Biochemist: The target is a methyltransferase type 11 domain-containing protein from Eubacteriales.

Target sequence: MEFDQYAEQYDAGFMGKGSTRFYRDLIRELEIRDGNAVLDVGCGTGTILEWIGKSKMIHGYGLDVSESMITVAREKNPDYSFVTGDSALLPYADESMDVIMACMAYHHFPEQEKFRHEAWRVLKPGGSLYICDPRFPAPVRWTLNTFFRDAGFRTAGENTKAFEGTGFSTVKIVKDQYVQVLHFEKRTEDDRQ

Starting minibinder: VIYDSDDDDEADDERDLRAMLGNPNGVARVLAYALFIILRDAGNLELAAEVDDLIFDFDDDDD

Folding the sequences together gives this model.
Amino acid sequence: MEFDQYAEQYDAGFMGKGSTRFYRDLIRELEIRDGNAVLDVGCGTGTILEWIGKSKMIHGYGLDVSESMITVAREKNPDYSFVTGDSALLPYADESMDVIMACMAYHHFPEQEKFRHEAWRVLKPGGSLYICDPRFPAPVRWTLNTFFRDAGFRTAGENTKAFEGTGFSTVKIVKDQYVQVLHFEKRTEDDRQ
Amino acid sequence: VIYDSDDDDEADDERDLRAMLGNPNGVARVLAYALFIILRDAGNLELAAEVDDLIFDFDDDDD
Repeated sequence: MEFDQYAEQYDAGFMGKGSTRFYRDLIRELEIRDGNAVLDVGCGTGTILEWIGKSKMIHGYGLDVSESMITVAREKNPDYSFVTGDSALLPYADESMDVIMACMAYHHFPEQEKFRHEAWRVLKPGGSLYICDPRFPAPVRWTLNTFFRDAGFRTAGENTKAFEGTGFSTVKIVKDQYVQVLHFEKRTEDDRQ
Repeated sequence: VIYDSDDDDEADDERDLRAMLGNPNGVARVLAYALFIILRDAGNLELAAEVDDLIFDFDDDDD
């Protein structure tokens, strides 16, 4: 539970306990090996990539729409690649990433379908995609999606259907109070044909 | 609480509603999480942190 100990210490200064459950639940599910190329879409200040880098030797990549977030991320992890950009157009080559993740971000992507296709394109065959996002009760989810521009809060079932329809296979679904962690894999079987 | 299942959305909705309505602070907790996420998305990190400081402390006590 190495990350859980640090997560409680981390929340006091910046993102607090509201973020801790999301980070903890995601980190428990991540399967990352030394040498992996790891992309965080909606990376903010690069907190998750920083935590991974404490135990794994990765090639870290982060993308966020906020230039001020990216400025901080570069200062925190100068050896990783951070870019300001749009989730609908990932500035990475086809099949270049071993792992892609999005934490507390997917619900706010203005073009979720384009993101799903870009994530599929950028991911290596057999590579993993992790979505960690809020999972709100139906009345709250409906209200947020109706009254907030760019809000796209989805159920685990809606997300599973959407990502499978893009060409992913579902490996695992984890549901915690108000949190979902979805682990998808880009299929390899079709590559033999 | 962690479950490794692909329960359908209807079962999830019922379970989440029971947790929200059956706990004395359940509605306030959900709304605080929602407000925190919305403020964070809007880039109002100072106010998001104030929401977190004032409201989310009781989530750690609930298992």

Structural biologist: Every structure and every effect on binding discussed here is a computational prediction, not a measurement.

Biochemist: The first step is F56D in the binder. What does that phenylalanine touch?

Structural biologist: It lies in helix 3, against target K17. Predicted affinity is essentially unchanged, so the starting design remains the running best. The aspartate only grazes K17, while binder Y33, I37 and R40 pick up contacts elsewhere. The ring appears dispensable.

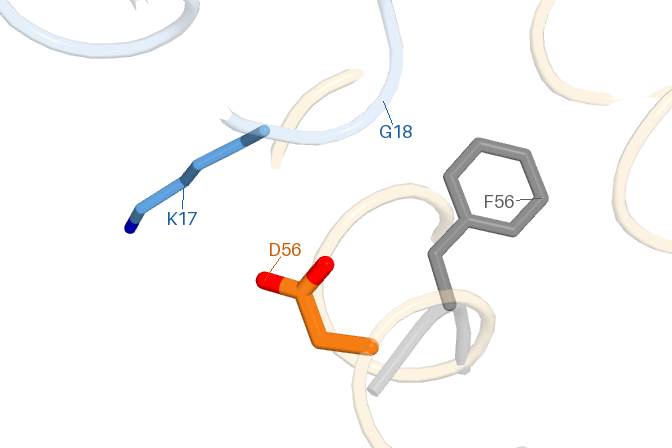
F56D near target K17 and G18, with the old side chain gray, the new one orange and target residues blue. These views use one predicted model apiece and draw its polar contacts as dashes; the discussion ignores those that don't recur across predictions.

Biochemist: What about I2L, A49P, D57R and D59E together?

Structural biologist: Binder I2 is in the strand and the others are in helix 3, none in steady contact with the target. The variant comes out level in the prediction and is not kept. E59 forms a salt bridge with target R21, to no evident benefit, and the other three remain unengaged.

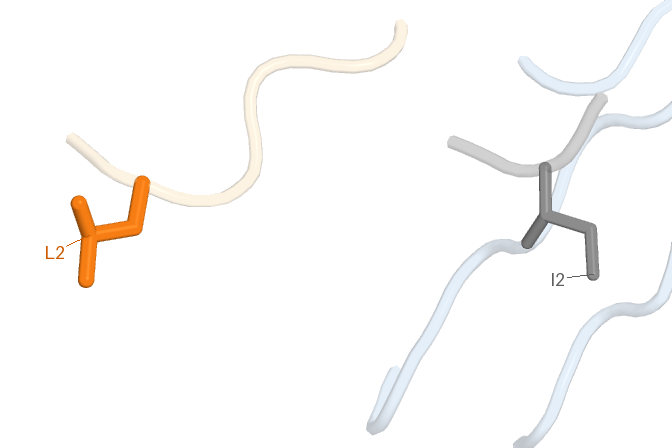
I2L, with the old binder laid onto the new pose and no target residue close enough to draw.

Biochemist: How do I38V, R40N, D41L and D52E fare?

Structural biologist: In helix 2, I38 meets target L144, F148 and F153, R40 hydrogen-bonds to the target's M104 backbone, and D41 to target H107. In helix 3, D52 bonds to the backbone of target K17 and G18. Predicted affinity falls sharply, and the set is dropped. No reliable pose emerges, so I can only infer that disturbing several polar anchors while trimming a hydrophobic one is too much.

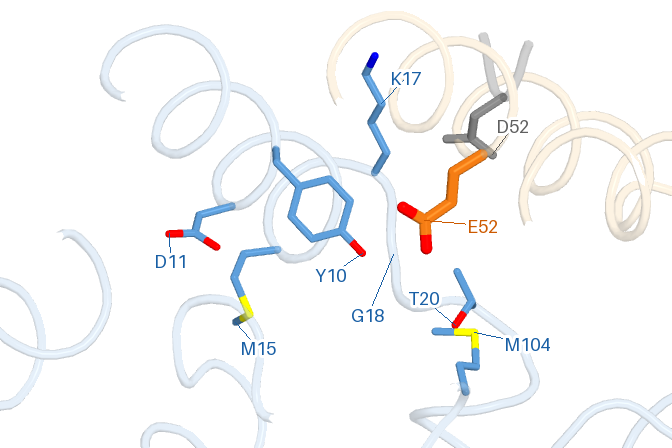
D52E, with target residues including M15, K17, G18 and T20.

Biochemist: And I2Q alone?

Structural biologist: The strand's isoleucine has no lasting partner on the target. Predicted affinity holds steady, and I2 stays. The glutamine brushes target V171 and I173, probably too lightly to matter.

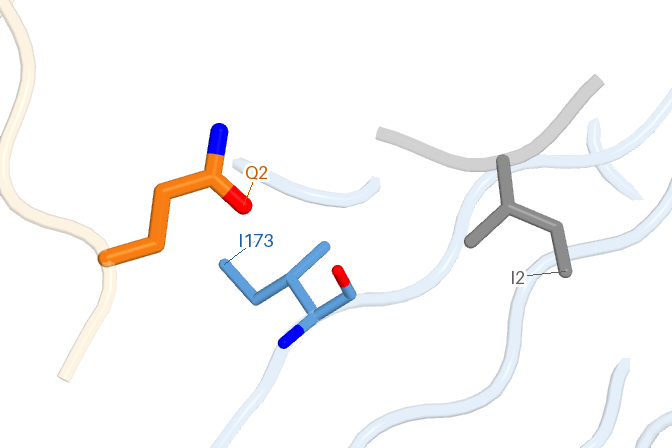
I2Q near target I173, with the old binder laid onto the new pose.

Biochemist: What does D59E do by itself?

Structural biologist: D59, in helix 3, makes no consistent target contact. The substitution is predicted neither to boost nor to diminish binding, and is left out. The longer side chain again reaches target R21. A surface salt bridge often gains little over contact with water, which may be the case here.

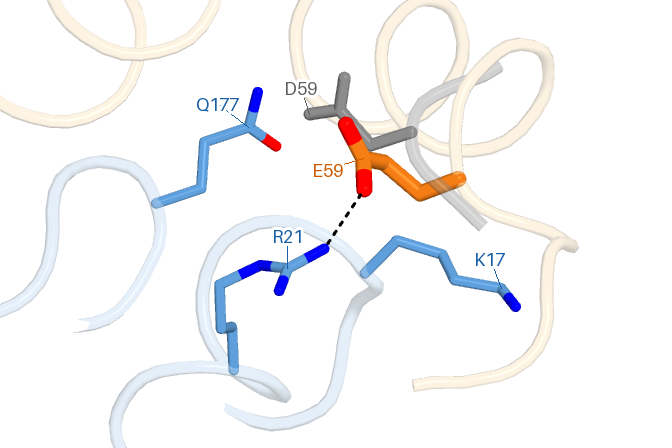
D59E with target K17, R21 and Q177.

Biochemist: What happens with R29W?

Structural biologist: R29, in helix 2, just skims target Y178. The tryptophan version comes out behind in the prediction and is discarded. Its ring does rest against Y178, but binder I37 loses target F22, and binder R15 comes close to the similarly charged target R135. Those side effects may outweigh the added aromatic contact.

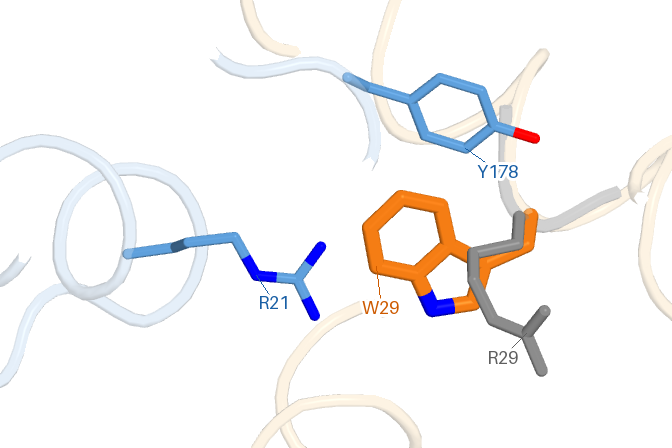
R29W with target R21 and Y178.

Biochemist: Next come D4V, Y33M, A34I and D41W. Where do they sit?

Structural biologist: The strand's D4 grazes target I173. In helix 2, Y33 lightly contacts target G18, R21, F136 and Y178, A34 sits against target F136, and D41 engages target H107 and H108. The set is predicted to destabilize the complex severely and is rejected. The binder cannot be placed with confidence. Crowding from the larger residues at 34 and 41 is plausible, though neither is tested alone.

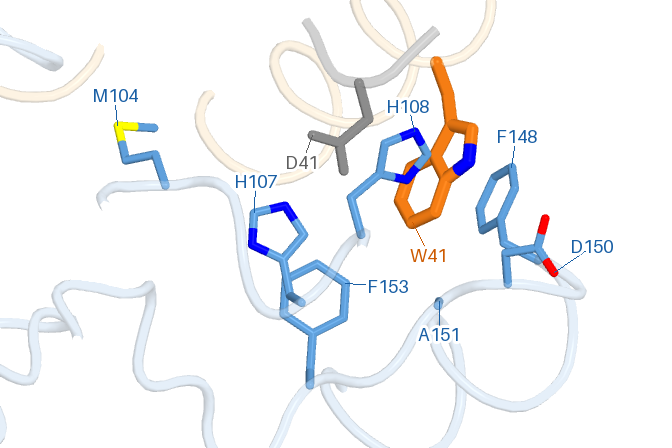
D41W, with target residues including H107, H108, F148 and F153.

Biochemist: What of L17Y, I37L, R40L and D52I?

Structural biologist: L17, in helix 1, touches target P139, and I37 nestles among target F22, H107, P134 and F153. Binder R40 and D52 both bond to the target's backbone. Predicted affinity decreases steeply, so none is retained. There is no dependable pose to inspect, but leucine and isoleucine side chains cannot form those hydrogen bonds, which could contribute.

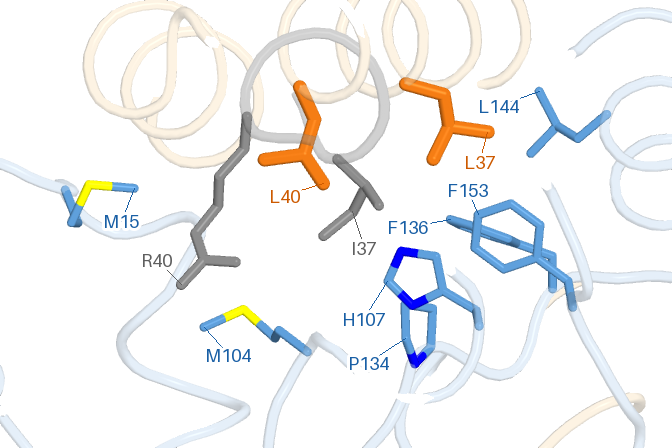
I37L and R40L laid onto the earlier design's pose, with target residues including M104, H107, P134 and F153.

Biochemist: And D16I, A34I, I37H and D41N?

Structural biologist: D16, in helix 1, forms a salt bridge with target R135 and touches target P137. Binder A34 and I37 face the hydrophobic patch around target P134 and F136, and D41 bonds to target H107. This variant comes out far behind in the prediction and is set aside. Its placement is uncertain. Losing a charge pair while putting a polar histidine in greasy surroundings may be responsible, but the blame cannot be divided.

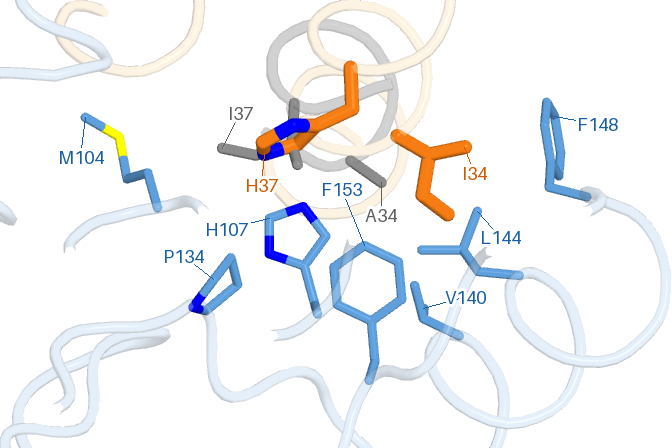
I37H and A34I laid onto the earlier design's pose, with target residues including H107, P134, L144 and F153.

Biochemist: How about Y3I, D4E, D41N and D59E?

Structural biologist: Binder Y3 and D4 skim the target strand around I173, D41 meets target H107 and H108, and D59 has no steady partner. Predicted affinity hardly moves, and the running best stands. The strand contacts stay light, E59 pairs with target R21, and N41 keeps the hydrogen bond to H107. That suggests position 41 can do without its charge if the bond survives.

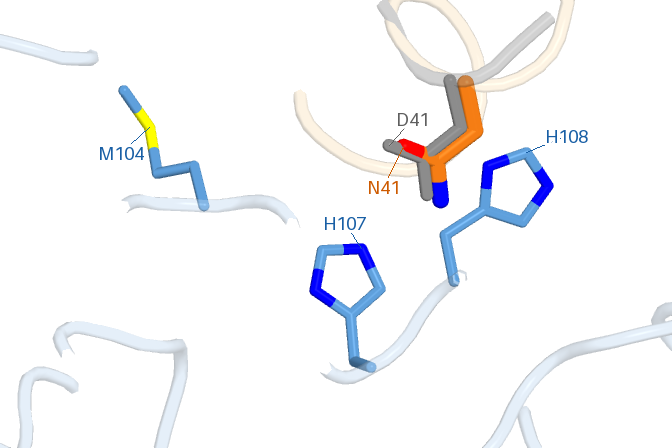
D41N with target M104, H107 and H108.

Biochemist: What does V1Y do?

Structural biologist: V1 begins the binder chain and has no regular target contact. The prediction is a tie, so valine stays. The tyrosine finds no partner either. Binder Y33 and L45 gain contacts with target F136 and Y6, respectively, without apparent effect.

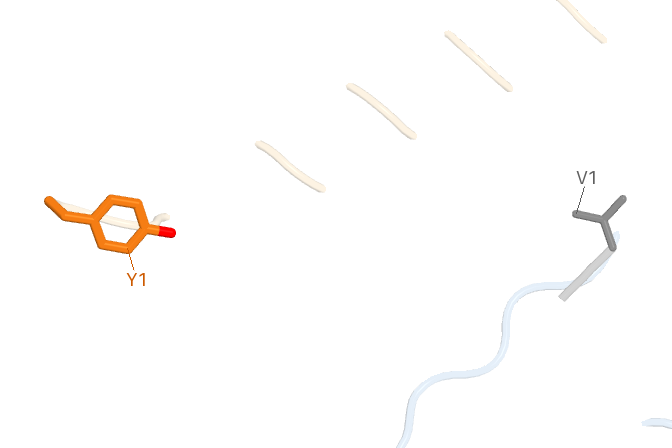
V1Y, with the old binder laid onto the new pose and no target residue near enough to draw.

Biochemist: And R40Y?

Structural biologist: The arginine lies along target M104 and hydrogen-bonds to its backbone. Tyrosine is predicted to diminish binding and is not adopted. It scarcely reaches M104, and binder I38 loses target F153, although binder Y33 and D59 gain polar contacts with target R21. Arginine's long, flexible hydrogen-bond donor probably suits this backbone site better than a rigid ring.

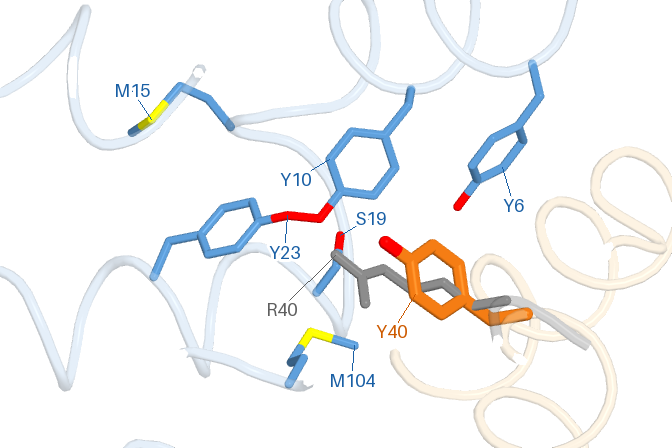
R40Y, with target residues including Y6, Y10 and M104.

Biochemist: What about Y33I?

Structural biologist: Y33 makes only glancing contacts with target G18, R21, F136 and Y178. The complex is predicted to be about as stable as before, and tyrosine remains. Isoleucine sits more firmly against F136 and Y178, but the pose shifts and binder V30 loses target P137 and Y178. The gains and losses may cancel.

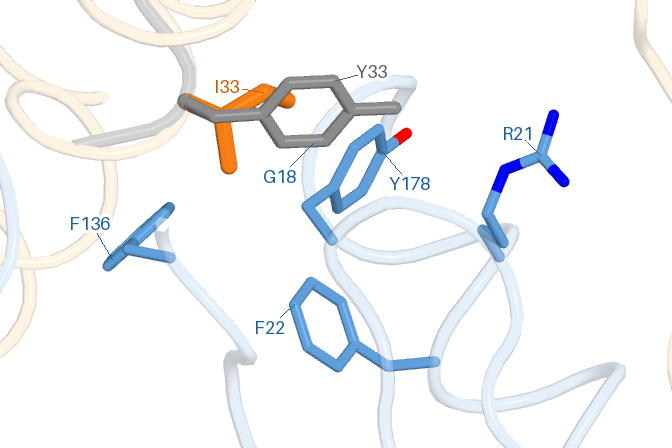
Y33I with target G18, R21, F22, F136 and Y178.

Biochemist: Y33S, I37M, I38V and R40L all fall in helix 2. What happens?

Structural biologist: Y33 is loosely engaged, I37 and I38 cover the hydrophobic surface around target F153, and R40 bonds to target M104. Predicted affinity falls, and the set is dropped. S33 touches target Y178, and M37 keeps the isoleucine's partners while adding M104. However, V38 retains only target F148, and L40 trades its hydrogen bond for contact with target Y10 and F14. Given R40Y, that lost bond is a reasonable suspect.

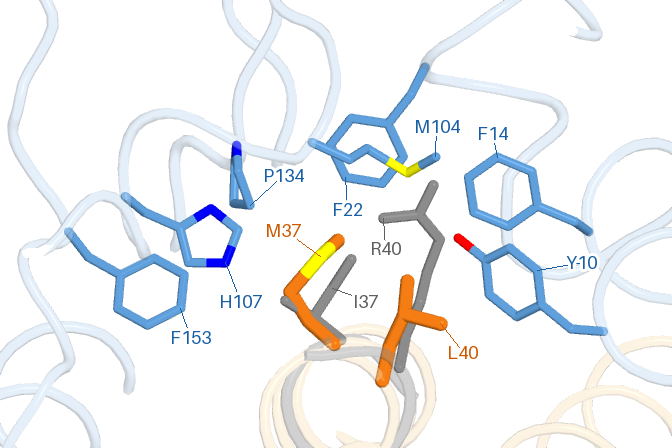
I37M and R40L, with target residues including Y10, F14, F22 and M104.

Biochemist: What does V30T do?

Structural biologist: V30, in helix 2, rests against target P137, V140 and Y178. Predicted affinity rises, and this becomes the running best. Threonine keeps P137 and Y178 and hydrogen-bonds to Y178 through both its side chain and its backbone. Being nearly valine's shape, it likely adds polar bonding with little disturbance to the fit.

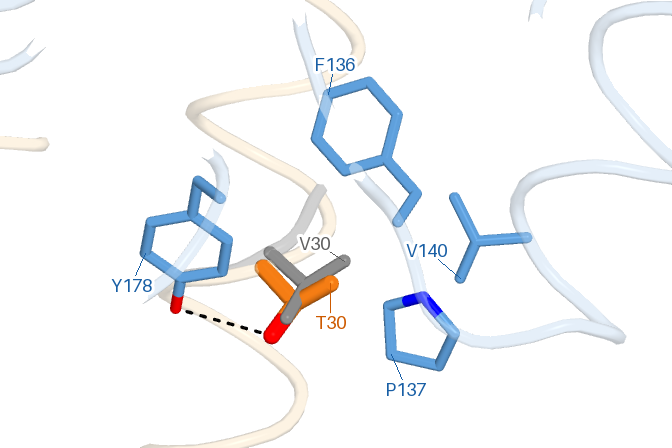
V30T with target F136, P137, V140 and Y178.

Biochemist: With T30 in place, how do R29K, I38V, D52S and F58L fare?

Structural biologist: R29 now bonds to target Q177 and Y178, near the positive target R21. I38 meets target L144, F148 and F153, D52 bonds to the target backbone at K17 and G18, and F58, in helix 3, has no steady partner. Predicted affinity is about the same, so these are not carried forward. K29 loses the hydrogen bonds, V38 keeps only F148, S52 bonds only to G18, and L58 stays free. New contacts from binder D6 to target K161 and binder I37 to target M104 may compensate.

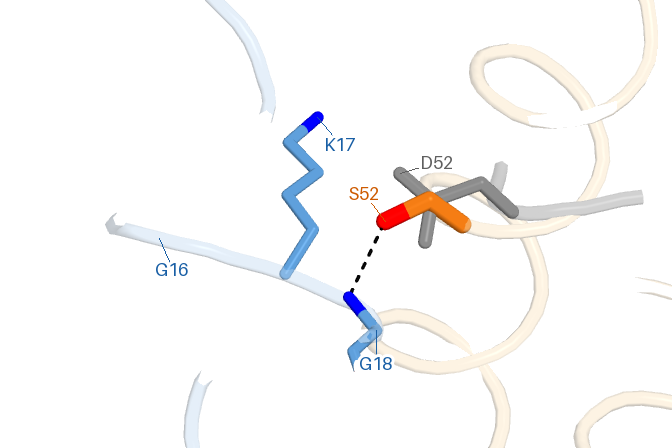
D52S with target G16, K17 and G18.

Biochemist: And D9S, M20V, F36T and I55Q?

Structural biologist: In helix 1, D9 hydrogen-bonds to target T155 and the G157 backbone, and M20 touches target P137. F36, in helix 2, covers target G18, which I55 brushes from helix 3. The set is predicted to diminish binding greatly and is discarded. S9 touches G157 without the hydrogen bonds, V20 moves to target Y178, T36 disengages, and Q55 still only brushes G18. The pose shifts: binder D12 loses target K175, D13 swaps target R141 for R135 and K175, and binder E10 nears the negative target E158. Helix 1 seems to slip from its charge pairing, though no single substitution can be blamed.

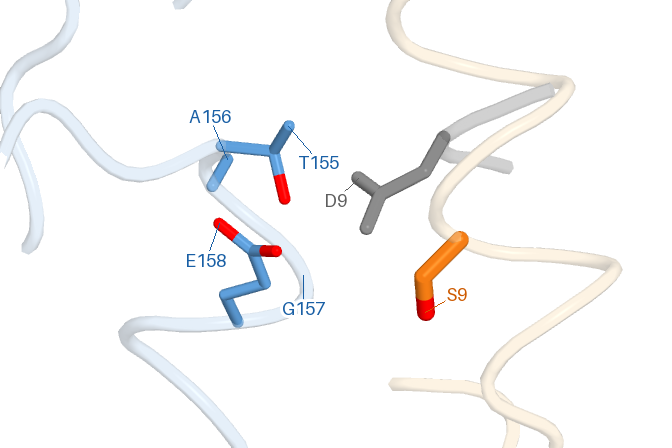
D9S with target T155, A156, G157 and E158.

Biochemist: What about D7V, I37M, D52S and F56G?

Structural biologist: D7 is a loop residue without a steady partner. I37 sits among target F22, H107, P134 and F153, D52 bonds to the target backbone at K17 and G18, and F56 leans on K17. Predicted affinity increases, and all four join the running best. V7 reaches target G157 and T160, M37 contacts target F22, M104 and P134, S52 preserves the backbone bonds, and G56 hardly meets K17. Binder D41, I55 and D59 gain contacts, while I38 loses F153. The new packing at position 7 is an appealing explanation, but it is never isolated.

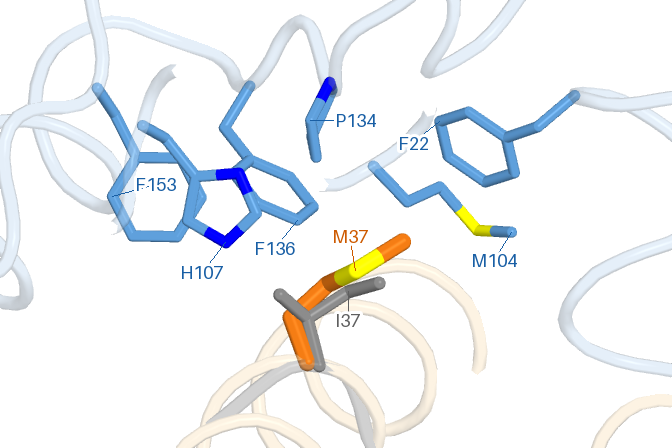
I37M with target F22, M104, H107, P134, F136 and F153.

Biochemist: Which design is best overall?

Structural biologist: That one, carrying D7V, V30T, I37M, D52S and F56G. It comes out far ahead of the start in the prediction, with a confidently modelled interface.

Final sequence: VIYDSDVDDEADDERDLRAMLGNPNGVARTLAYALFMILRDAGNLELAAEVSDLIGDFDDDDD

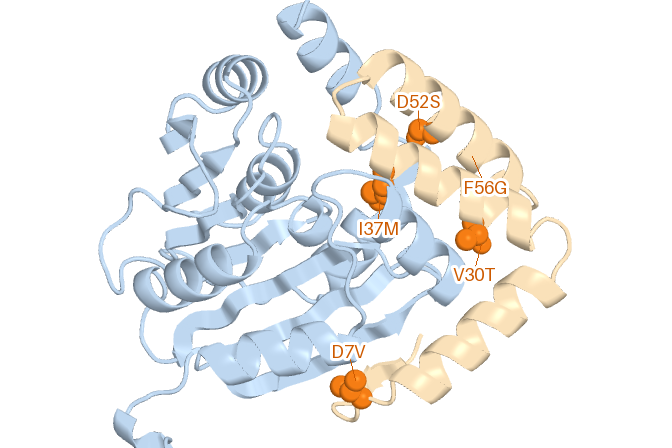
The final complex, with the target pale blue, the binder pale orange and side chains that differ from the start as orange spheres.

Biochemist: So what does this target want from a binder?

Structural biologist: The predictions favor a hydrophobic face on helix 2, with alanine at 34, methionine or isoleucine at 37 and an aliphatic residue at 38, against target F22, P134, F136, L144 and F148. Around it they favor hydrogen bonds: threonine at 30 for target Y178, arginine at 40 for the target's M104 backbone, aspartate or asparagine at 41 for target H107, and aspartate or serine at 52 for the target's K17 and G18 backbone. Single substitutions support the choices at 30 and 40, while the rest are inferred from contacts and grouped changes.

On helix 1, the favored pose has D9 bonded to target T155, and D12, D13 and D16 paired with target K175, R141 and R135, respectively. Valine at binder position 7 may help, whereas positions 1, 2, 56 and 59 tolerate the changes tried. The predictions disfavor tryptophan at 29, tyrosine at 40, and combinations that replace the polar anchors with hydrophobic side chains.